A nanobody against an ATP-binding protein from Actinomycetales

The starting design is a nanobody that sits across a helix and a neighbouring strand of its target, an ATP-binding protein from Actinomycetales. Every structure and binding outcome here comes from computation, and nothing has been measured.

Target sequence: MRAVSILMEAHMNIIIGVRGSARELAIDVDLDFDELSSRVEAAIRDGSVLDLVDSKKERYLIPANAIGYVQMSEQAERRVGFAIG

Starting nanobody: QVQLQESGGGLVQAGGSLRLSCAASGRQVIIFGMGWFRQAPGKEREFVATVGLIDGSIVYADFVKGRFTLSRDNAKNMVYLQMNSLKPEDTAVYYCGANAHLDYDPRGTDYDYWGQGTQVTVSS

Co-folded model of the target and the binder:
């Protein structure tokens, strides 16, 4: 018998590359790929702010003009952020 | 990672038409731009047309004016290149390219991902 991990928290590990910088933001959010993509696209289209709340209830306000790229894991998996060189 | 699949190439007589398609797959990176490039034997890969996937803006190479039309299907991360009034000099391998970086040069050849290419041959 295989118990499905019922304690699995549904969250997405995101890495956001900041324009003009080697620094990355590593954020755990409770969004799937389609929801995250939609929010990122809207922020960029409107020239507004990407507003994310992570699994620890920390809030990230990321201006659209600061976004260089967005990478994510589709599994409930935590990833450690590090500099992109 | 992103995989790009081109289709729609082939042999056509001068004055004819072809429609190229490119599908982007992969759910690990947000793609901000997609476009078409071509490479004839012995020549460098050159820009044909590109679209920004967020704002829908389209840029064409000067040689394309009026003959090719780029369009997209937002729901499926697909772009199409309708090629009309084809000339023998349009003969080339056509590549789909995609960018995951917002500050990319739409006309440049430094895209993040490339497809395998589809051959377009225009006979006179």

Residues are numbered sequentially along each chain, without an antibody scheme. In the nanobody's CDR1, Arg27 lies against target Phe33 and forms a salt bridge with Asp34, while Gln28 and Ile30 make main-chain hydrogen bonds with Met72 and Val70 of the target strand. Nanobody Phe32 and, from CDR2, Ile54 rest on the helix. In CDR3, His101 meets target Tyr69, and Leu102 touches target Ile44 and Ile67 while pairing its backbone with Gly68.

All mutations are in the nanobody. Each variant is built on and compared with the reference, the best design up to that point.

The first variant has leucine in place of Gly26 and valine in place of Ile30, and it is predicted to weaken affinity. Gly26 has no steady contact, but Ile30 fits against target Ser37, Val40, Val70 and Met72. The variant has no reliable pose. Valine may underfill that largely hydrophobic patch, or the loop may need the flexibility of glycine.

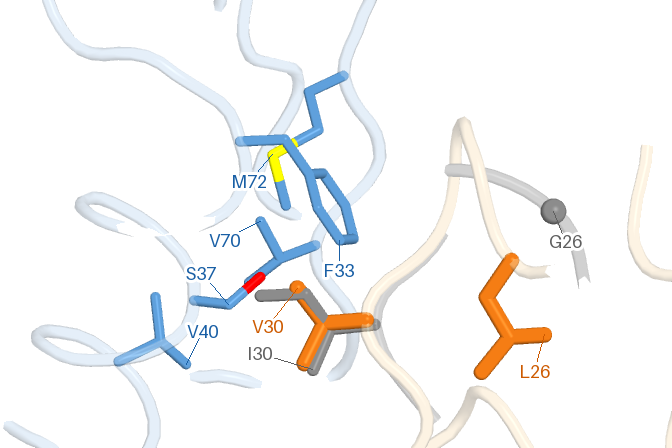
Valine in place of Ile30 and leucine in place of Gly26, with target Phe33, Ser37, Val40, Val70 and Met72; old side chains are gray, new ones orange and target residues blue. Only one of the repeated predictions is pictured each time, with dashes for its possible hydrogen bonds; the discussion ignores those that don't recur across predictions.

With valine in place of Arg27, phenylalanine in place of Ile30 and alanine in place of Asp103, the nanobody is modelled as a weaker binder, and its position is uncertain. Valine cannot form the salt bridge to target Asp34, and a rigid ring may fit poorly where Ile30 sits. Asp103 only grazes target Arg19, but no mutation can be singled out.

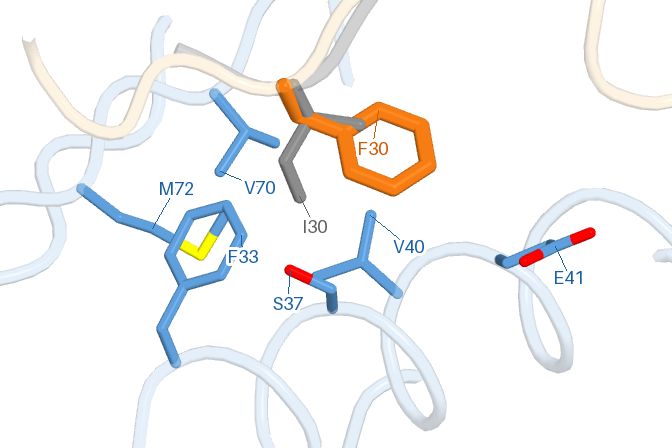
Phenylalanine in place of Ile30, with target Phe33, Ser37, Val40, Val70 and Met72.

For histidine in place of Arg27, leucine in place of Phe32 and lysine in place of Ile54, predicted affinity falls below the reference. No clear pose emerges. The original residues all touch the target helix, Phe32 at Val40 and Ile44, and Ile54 at Glu41, Ile44 and Arg45. Losing the charge at 27, shrinking the side chain at 32 or adding a charge at 54 could each cost something.

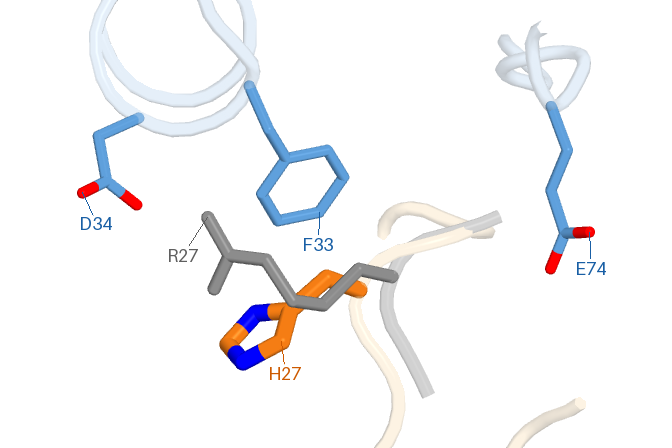
Histidine in place of Arg27, with target Phe33, Asp34 and Glu74.

Tyrosine in place of Gln28 earns a strongly beneficial prediction. Glutamine offers only its main-chain hydrogen bond with target Met72. Tyrosine keeps that bond and lays its ring against target Met12 and Met72. Flexible, sulfur-containing methionines are good partners for aromatic rings, which probably explains the gain. This variant becomes the reference.

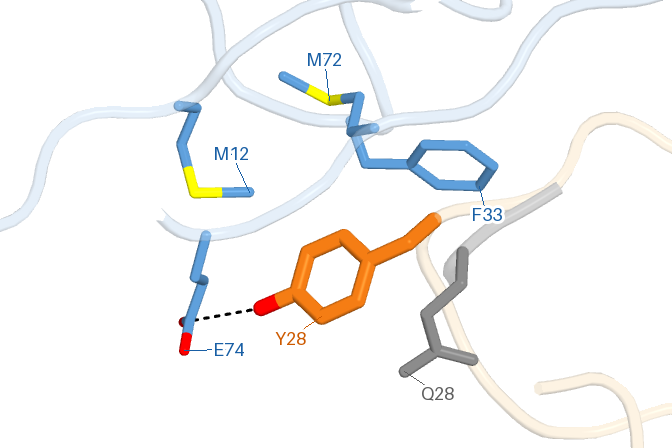
Tyrosine in place of Gln28, with target Met12, Phe33, Met72 and Glu74.

Leucine in place of Val29, together with phenylalanine in place of His101, sharply weakens predicted affinity. Val29 just brushes target Phe33, Val70 and Gln71, and His101 leans on Tyr69. The variant cannot be placed with confidence, so the contacts do not tell us why these modest increases in bulk and hydrophobicity fare so badly.

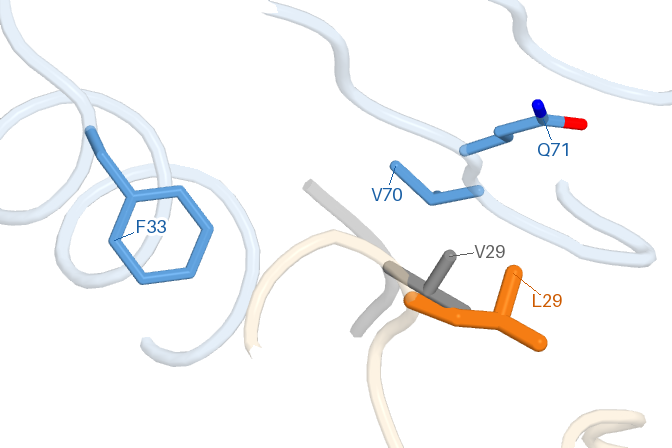
Leucine in place of Val29, with target Phe33, Val70 and Gln71.

Arginine in place of His101 gives a weaker binder in the model. It still lies against target Tyr69, while nanobody Tyr28 gains a contact with target Glu74 and Ile54 loses its contact with Arg45. A compact ring may suit Tyr69 better than a long, charged chain, though the shifts elsewhere could also matter.

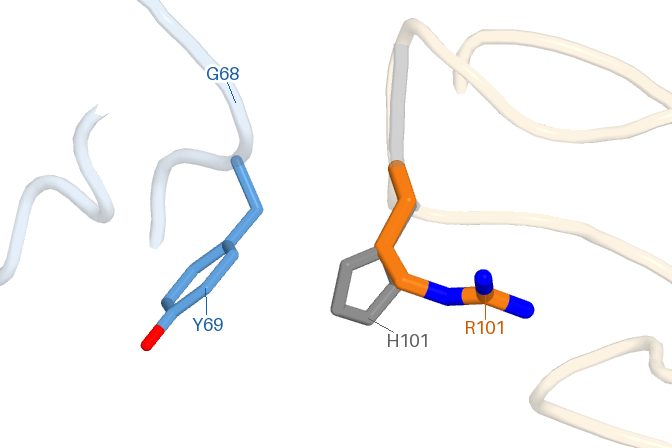
Arginine in place of His101, with target Gly68 and Tyr69.

With glycine in place of Arg27, arginine in place of Tyr28 and leucine in place of Ile54, computed affinity is greatly diminished, and there is no dependable pose. Arg27 is only lightly touching target Phe33 in this reference. Losing the ring against the target methionines, loosening CDR1 and changing the branching against the helix are all possible causes.

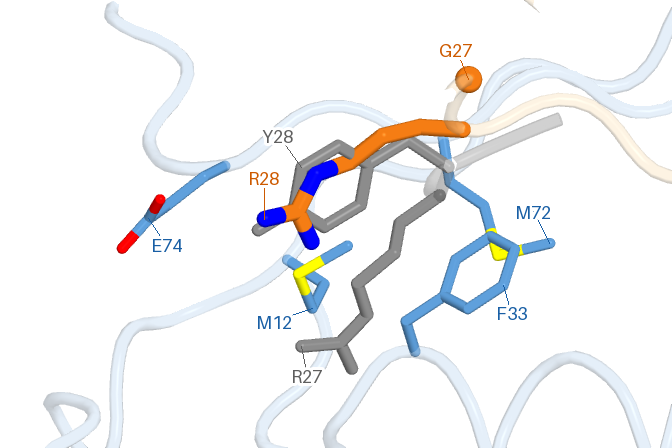
Arginine in place of Tyr28 and glycine in place of Arg27, with target Met12, Phe33, Met72 and Glu74.

The predicted verdict on proline in place of His101 and serine in place of Gly108 is strongly detrimental. The model settles on no pose. Proline removes the imidazole from target Tyr69 and constrains the backbone beside nanobody Leu102. Gly108 has no steady contact but may help shape CDR3.

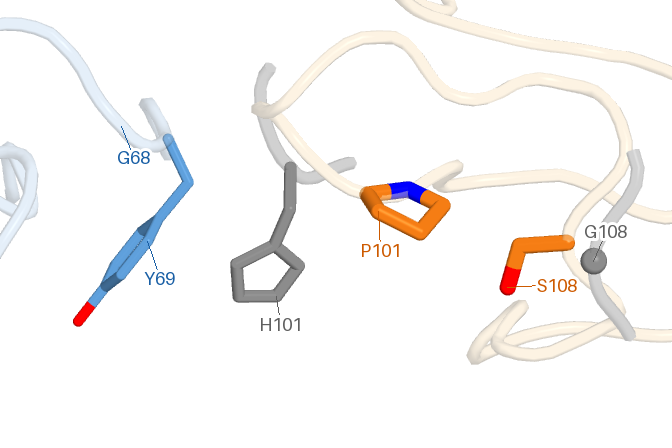
Proline in place of His101 and serine in place of Gly108, laid onto the earlier design's pose, with target Gly68 and Tyr69.

Leucine in place of Ala100 is expected to weaken affinity considerably. Alanine makes only glancing contact with target Gly68 and Tyr69, and the variant has no trustworthy pose. I suspect this position has little room for a long side chain without disturbing CDR3.

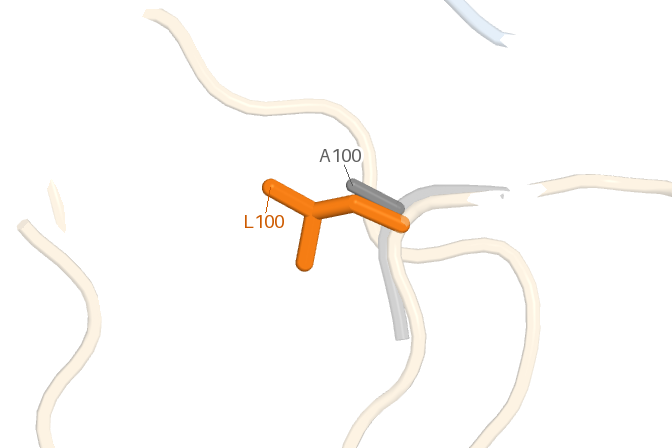
Leucine in place of Ala100, with no target residue close enough to be drawn.

Threonine in place of Ile58 and proline in place of Tyr111 make a stronger predicted binder. Neither position holds a steady target contact before or after, although the backbone of nanobody Ile54 gains a hydrogen bond to target Arg45. Any effect is presumably indirect, through the shapes of CDR2 and CDR3. Both mutations pass into the new reference.

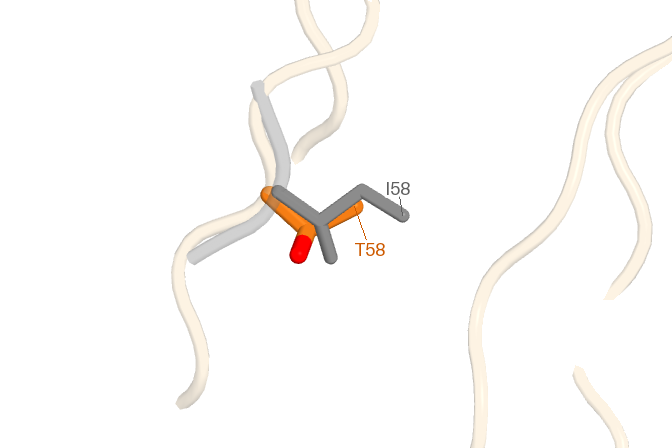
Threonine in place of Ile58, with no target residue close enough to be drawn.

For isoleucine in place of Tyr28 and phenylalanine in place of His101, modelled affinity drops far below the reference. Isoleucine keeps the backbone bond with target Met72 but loses the ring's packing, which here covers Met12, Phe33 and Met72. Phenylalanine still meets target Tyr69, though without histidine's polar nitrogens, and the bond from nanobody Ile54 to target Arg45 disappears. Any of these could contribute.

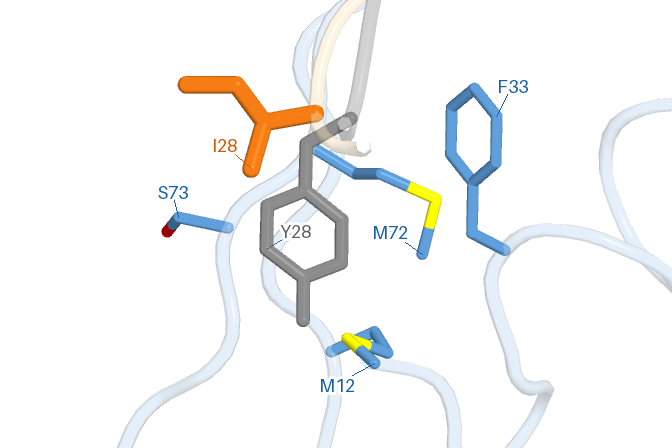
Isoleucine in place of Tyr28, with target Met12, Phe33, Met72 and Ser73.

Methionine in place of Val29 with serine in place of His101 is predicted to be very detrimental. Methionine extends valine's contact with target Gln71 to Tyr69 and Val70. Serine, however, lets go of Tyr69 and only skims Gly68, and nanobody Ile54 again loses its bond to Arg45. The added contact at 29 apparently does not make up for what is lost.

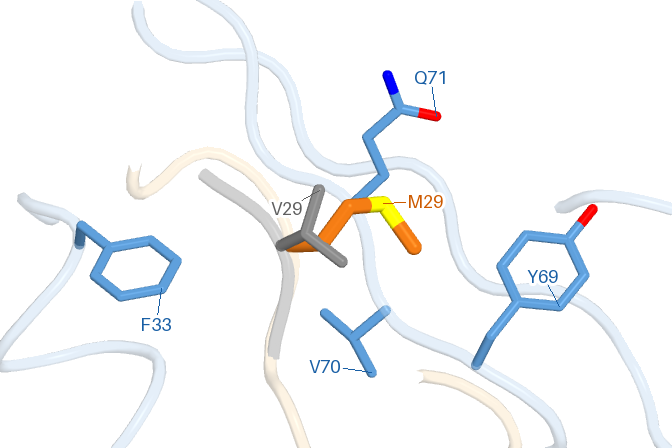
Methionine in place of Val29, with target Phe33, Tyr69, Val70 and Gln71.

Arginine in place of Leu102 greatly weakens predicted affinity and leaves the pose unresolved. Leucine sits against target Ile44 and Ile67, with its backbone paired to Gly68. Arginine brings a positive charge to this hydrophobic spot, near target Arg19, and the surrounding loops as they stand may be unable to accommodate it.

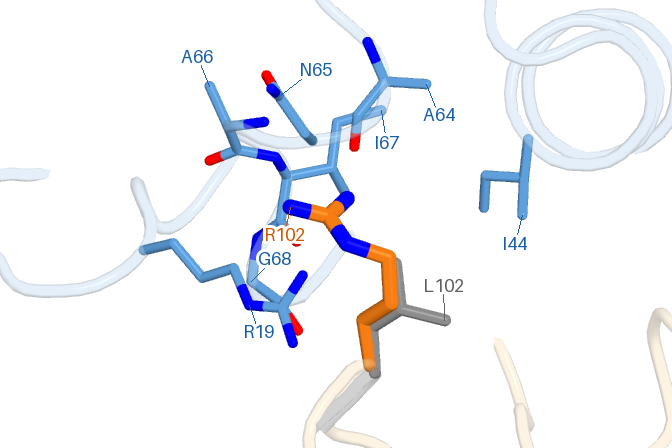
Arginine in place of Leu102, laid onto the earlier design's pose, with target Arg19, Ile44, Ala64, Ile67 and Gly68.

With asparagine in place of Ile54 and phenylalanine in place of Asp103, the computed result is a much weaker binder, with no convincing pose. Asparagine offers less hydrophobic surface to target Ile44 and the stem of Glu41, while phenylalanine removes a negative charge near target Arg19. Either could be responsible.

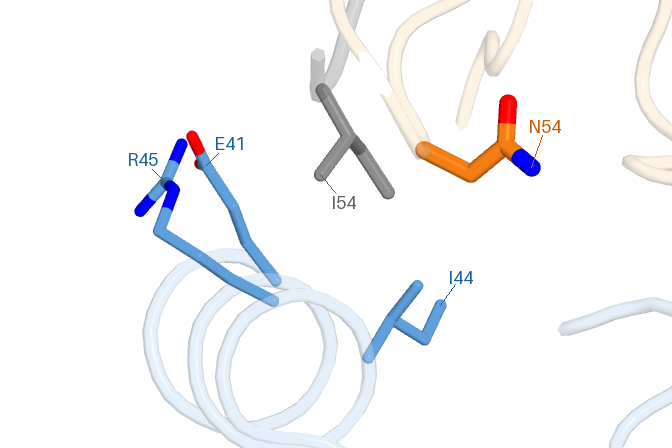
Asparagine in place of Ile54, laid onto the earlier design's pose, with target Glu41, Ile44 and Arg45.

Tryptophan in place of Ile54 leaves predicted affinity diminished. The indole keeps the contacts with target Glu41 and Ile44 and reaches Val40 too, but the backbone bond to Arg45 goes, and nanobody Leu102 comes off target Ile67. The larger side chain seems to gain its contact at the expense of the fit nearby.

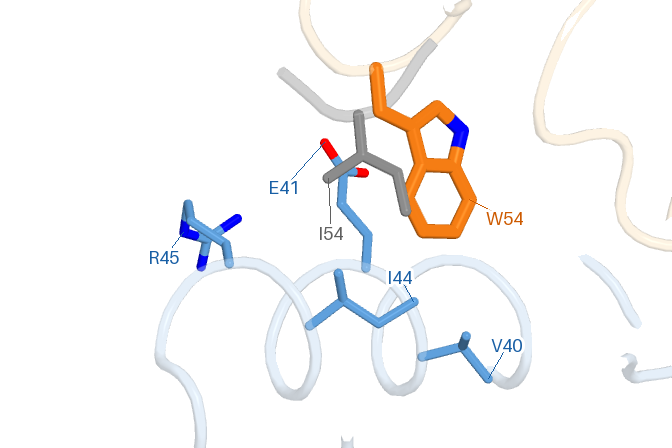
Tryptophan in place of Ile54, with target Val40, Glu41, Ile44 and Arg45.

Serine in place of Tyr28, valine in place of Ala100 and arginine in place of Leu102 are together predicted to be beneficial. Serine gives up the ring packing but keeps the backbone bond with target Met72, and valine, like alanine, only brushes Gly68 and Tyr69. Arg102 keeps the backbone pairing with Gly68, lies against target Arg19, Ile44 and Gly68, and hydrogen bonds to the main chain of Ala64 and Ile67. Those bonds may offset the like charge of Arg19. Elsewhere, nanobody Arg27 regains its salt bridge with target Asp34, Phe32 reaches Tyr69, and Ile54 loses its bond to Arg45.

The same arginine fares badly alone, so it evidently depends on one or both companion mutations, perhaps through a small change in how the loops sit. All three carry into the reference.

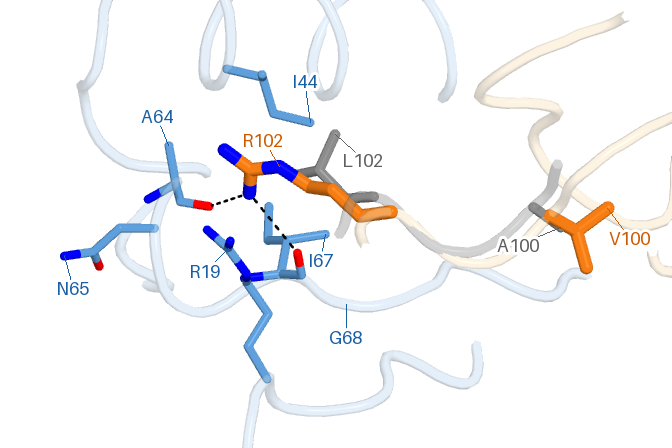
Arginine in place of Leu102 and valine in place of Ala100, with target Arg19, Ile44, Ala64, Ile67 and Gly68.

Glutamine in place of Ile54 and serine in place of Arg102 severely weaken expected affinity, and no firm pose remains. Both original residues touch target Ile44, so the pair probably strips cover from it on two sides. Serine is also likely too short to reproduce arginine's bonds to the target backbone.

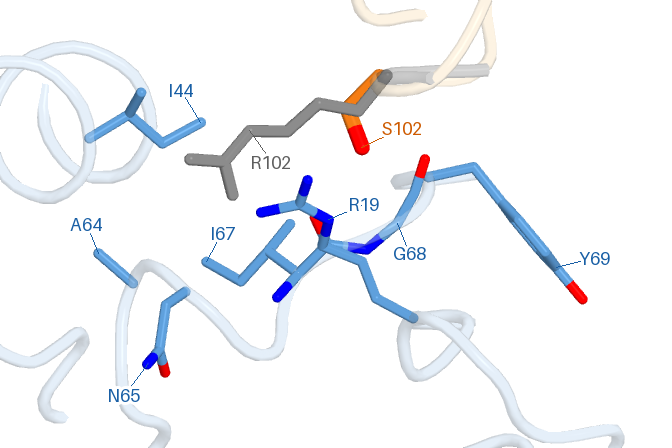
Serine in place of Arg102, laid onto the earlier design's pose, with target Arg19, Ile44, Ala64, Ile67 and Gly68.

Asparagine in place of Arg27 with tyrosine in place of Val100 yields a far weaker predicted binder that cannot be reliably positioned. Asparagine lacks the reach and charge that arginine brings to target Phe33 and Asp34. Tyrosine may crowd position 100, as leucine seems to, but the effects cannot be separated.

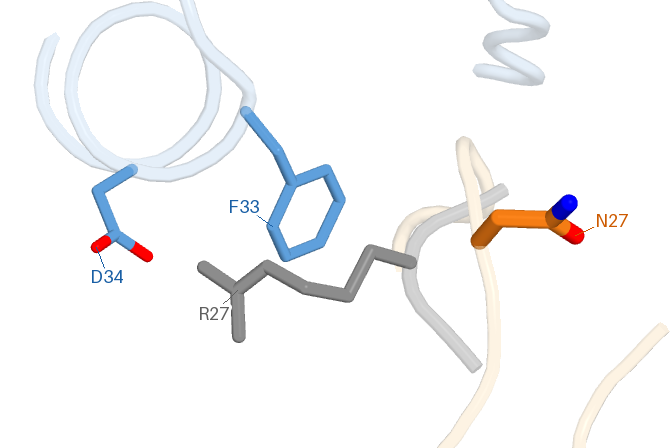
Asparagine in place of Arg27, laid onto the earlier design's pose, with target Phe33 and Asp34.

The best design overall therefore differs from the start by Ser28, Thr58, Val100, Arg102 and Pro111. It is predicted to bind far better than the starting nanobody, with a confidently modelled interface in which its Asp103 forms a salt bridge with target Arg19.

Final nanobody: QVQLQESGGGLVQAGGSLRLSCAASGRSVIIFGMGWFRQAPGKEREFVATVGLIDGSTVYADFVKGRFTLSRDNAKNMVYLQMNSLKPEDTAVYYCGANVHRDYDPRGTDPDYWGQGTQVTVSS

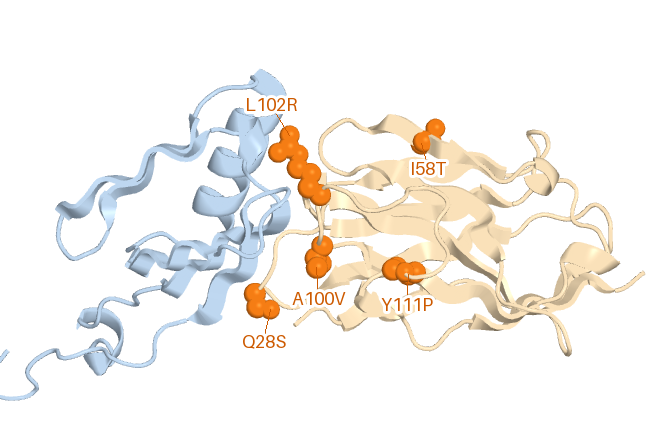
The whole final complex, with the target pale blue, the nanobody pale orange and side chains that differ from the start as orange spheres.

The predictions favor a binder that pairs its backbone at 28, 30 and 102 with target Met72, Val70 and Gly68, and covers the adjacent helix with hydrophobic side chains: isoleucine at 30, phenylalanine at 32 and isoleucine at 54. They also favor arginine at 27 for target Phe33 and Asp34, valine at 29 beside Gln71, histidine at 101 against Tyr69 and aspartate at 103 near Arg19. Of these side chains, only those at 54 and 101 are tested by single mutations.

Positions 28 and 102 depend on context. Tyrosine at 28 is favored alongside leucine at 102, while arginine at 102 is favored in the company of Ser28 and Val100. The predictions argue against introducing that arginine alone, against anything larger than valine at 100, against bulky or polar replacements at 54, and against adding contacts at the cost of the existing fit along the strand and helix.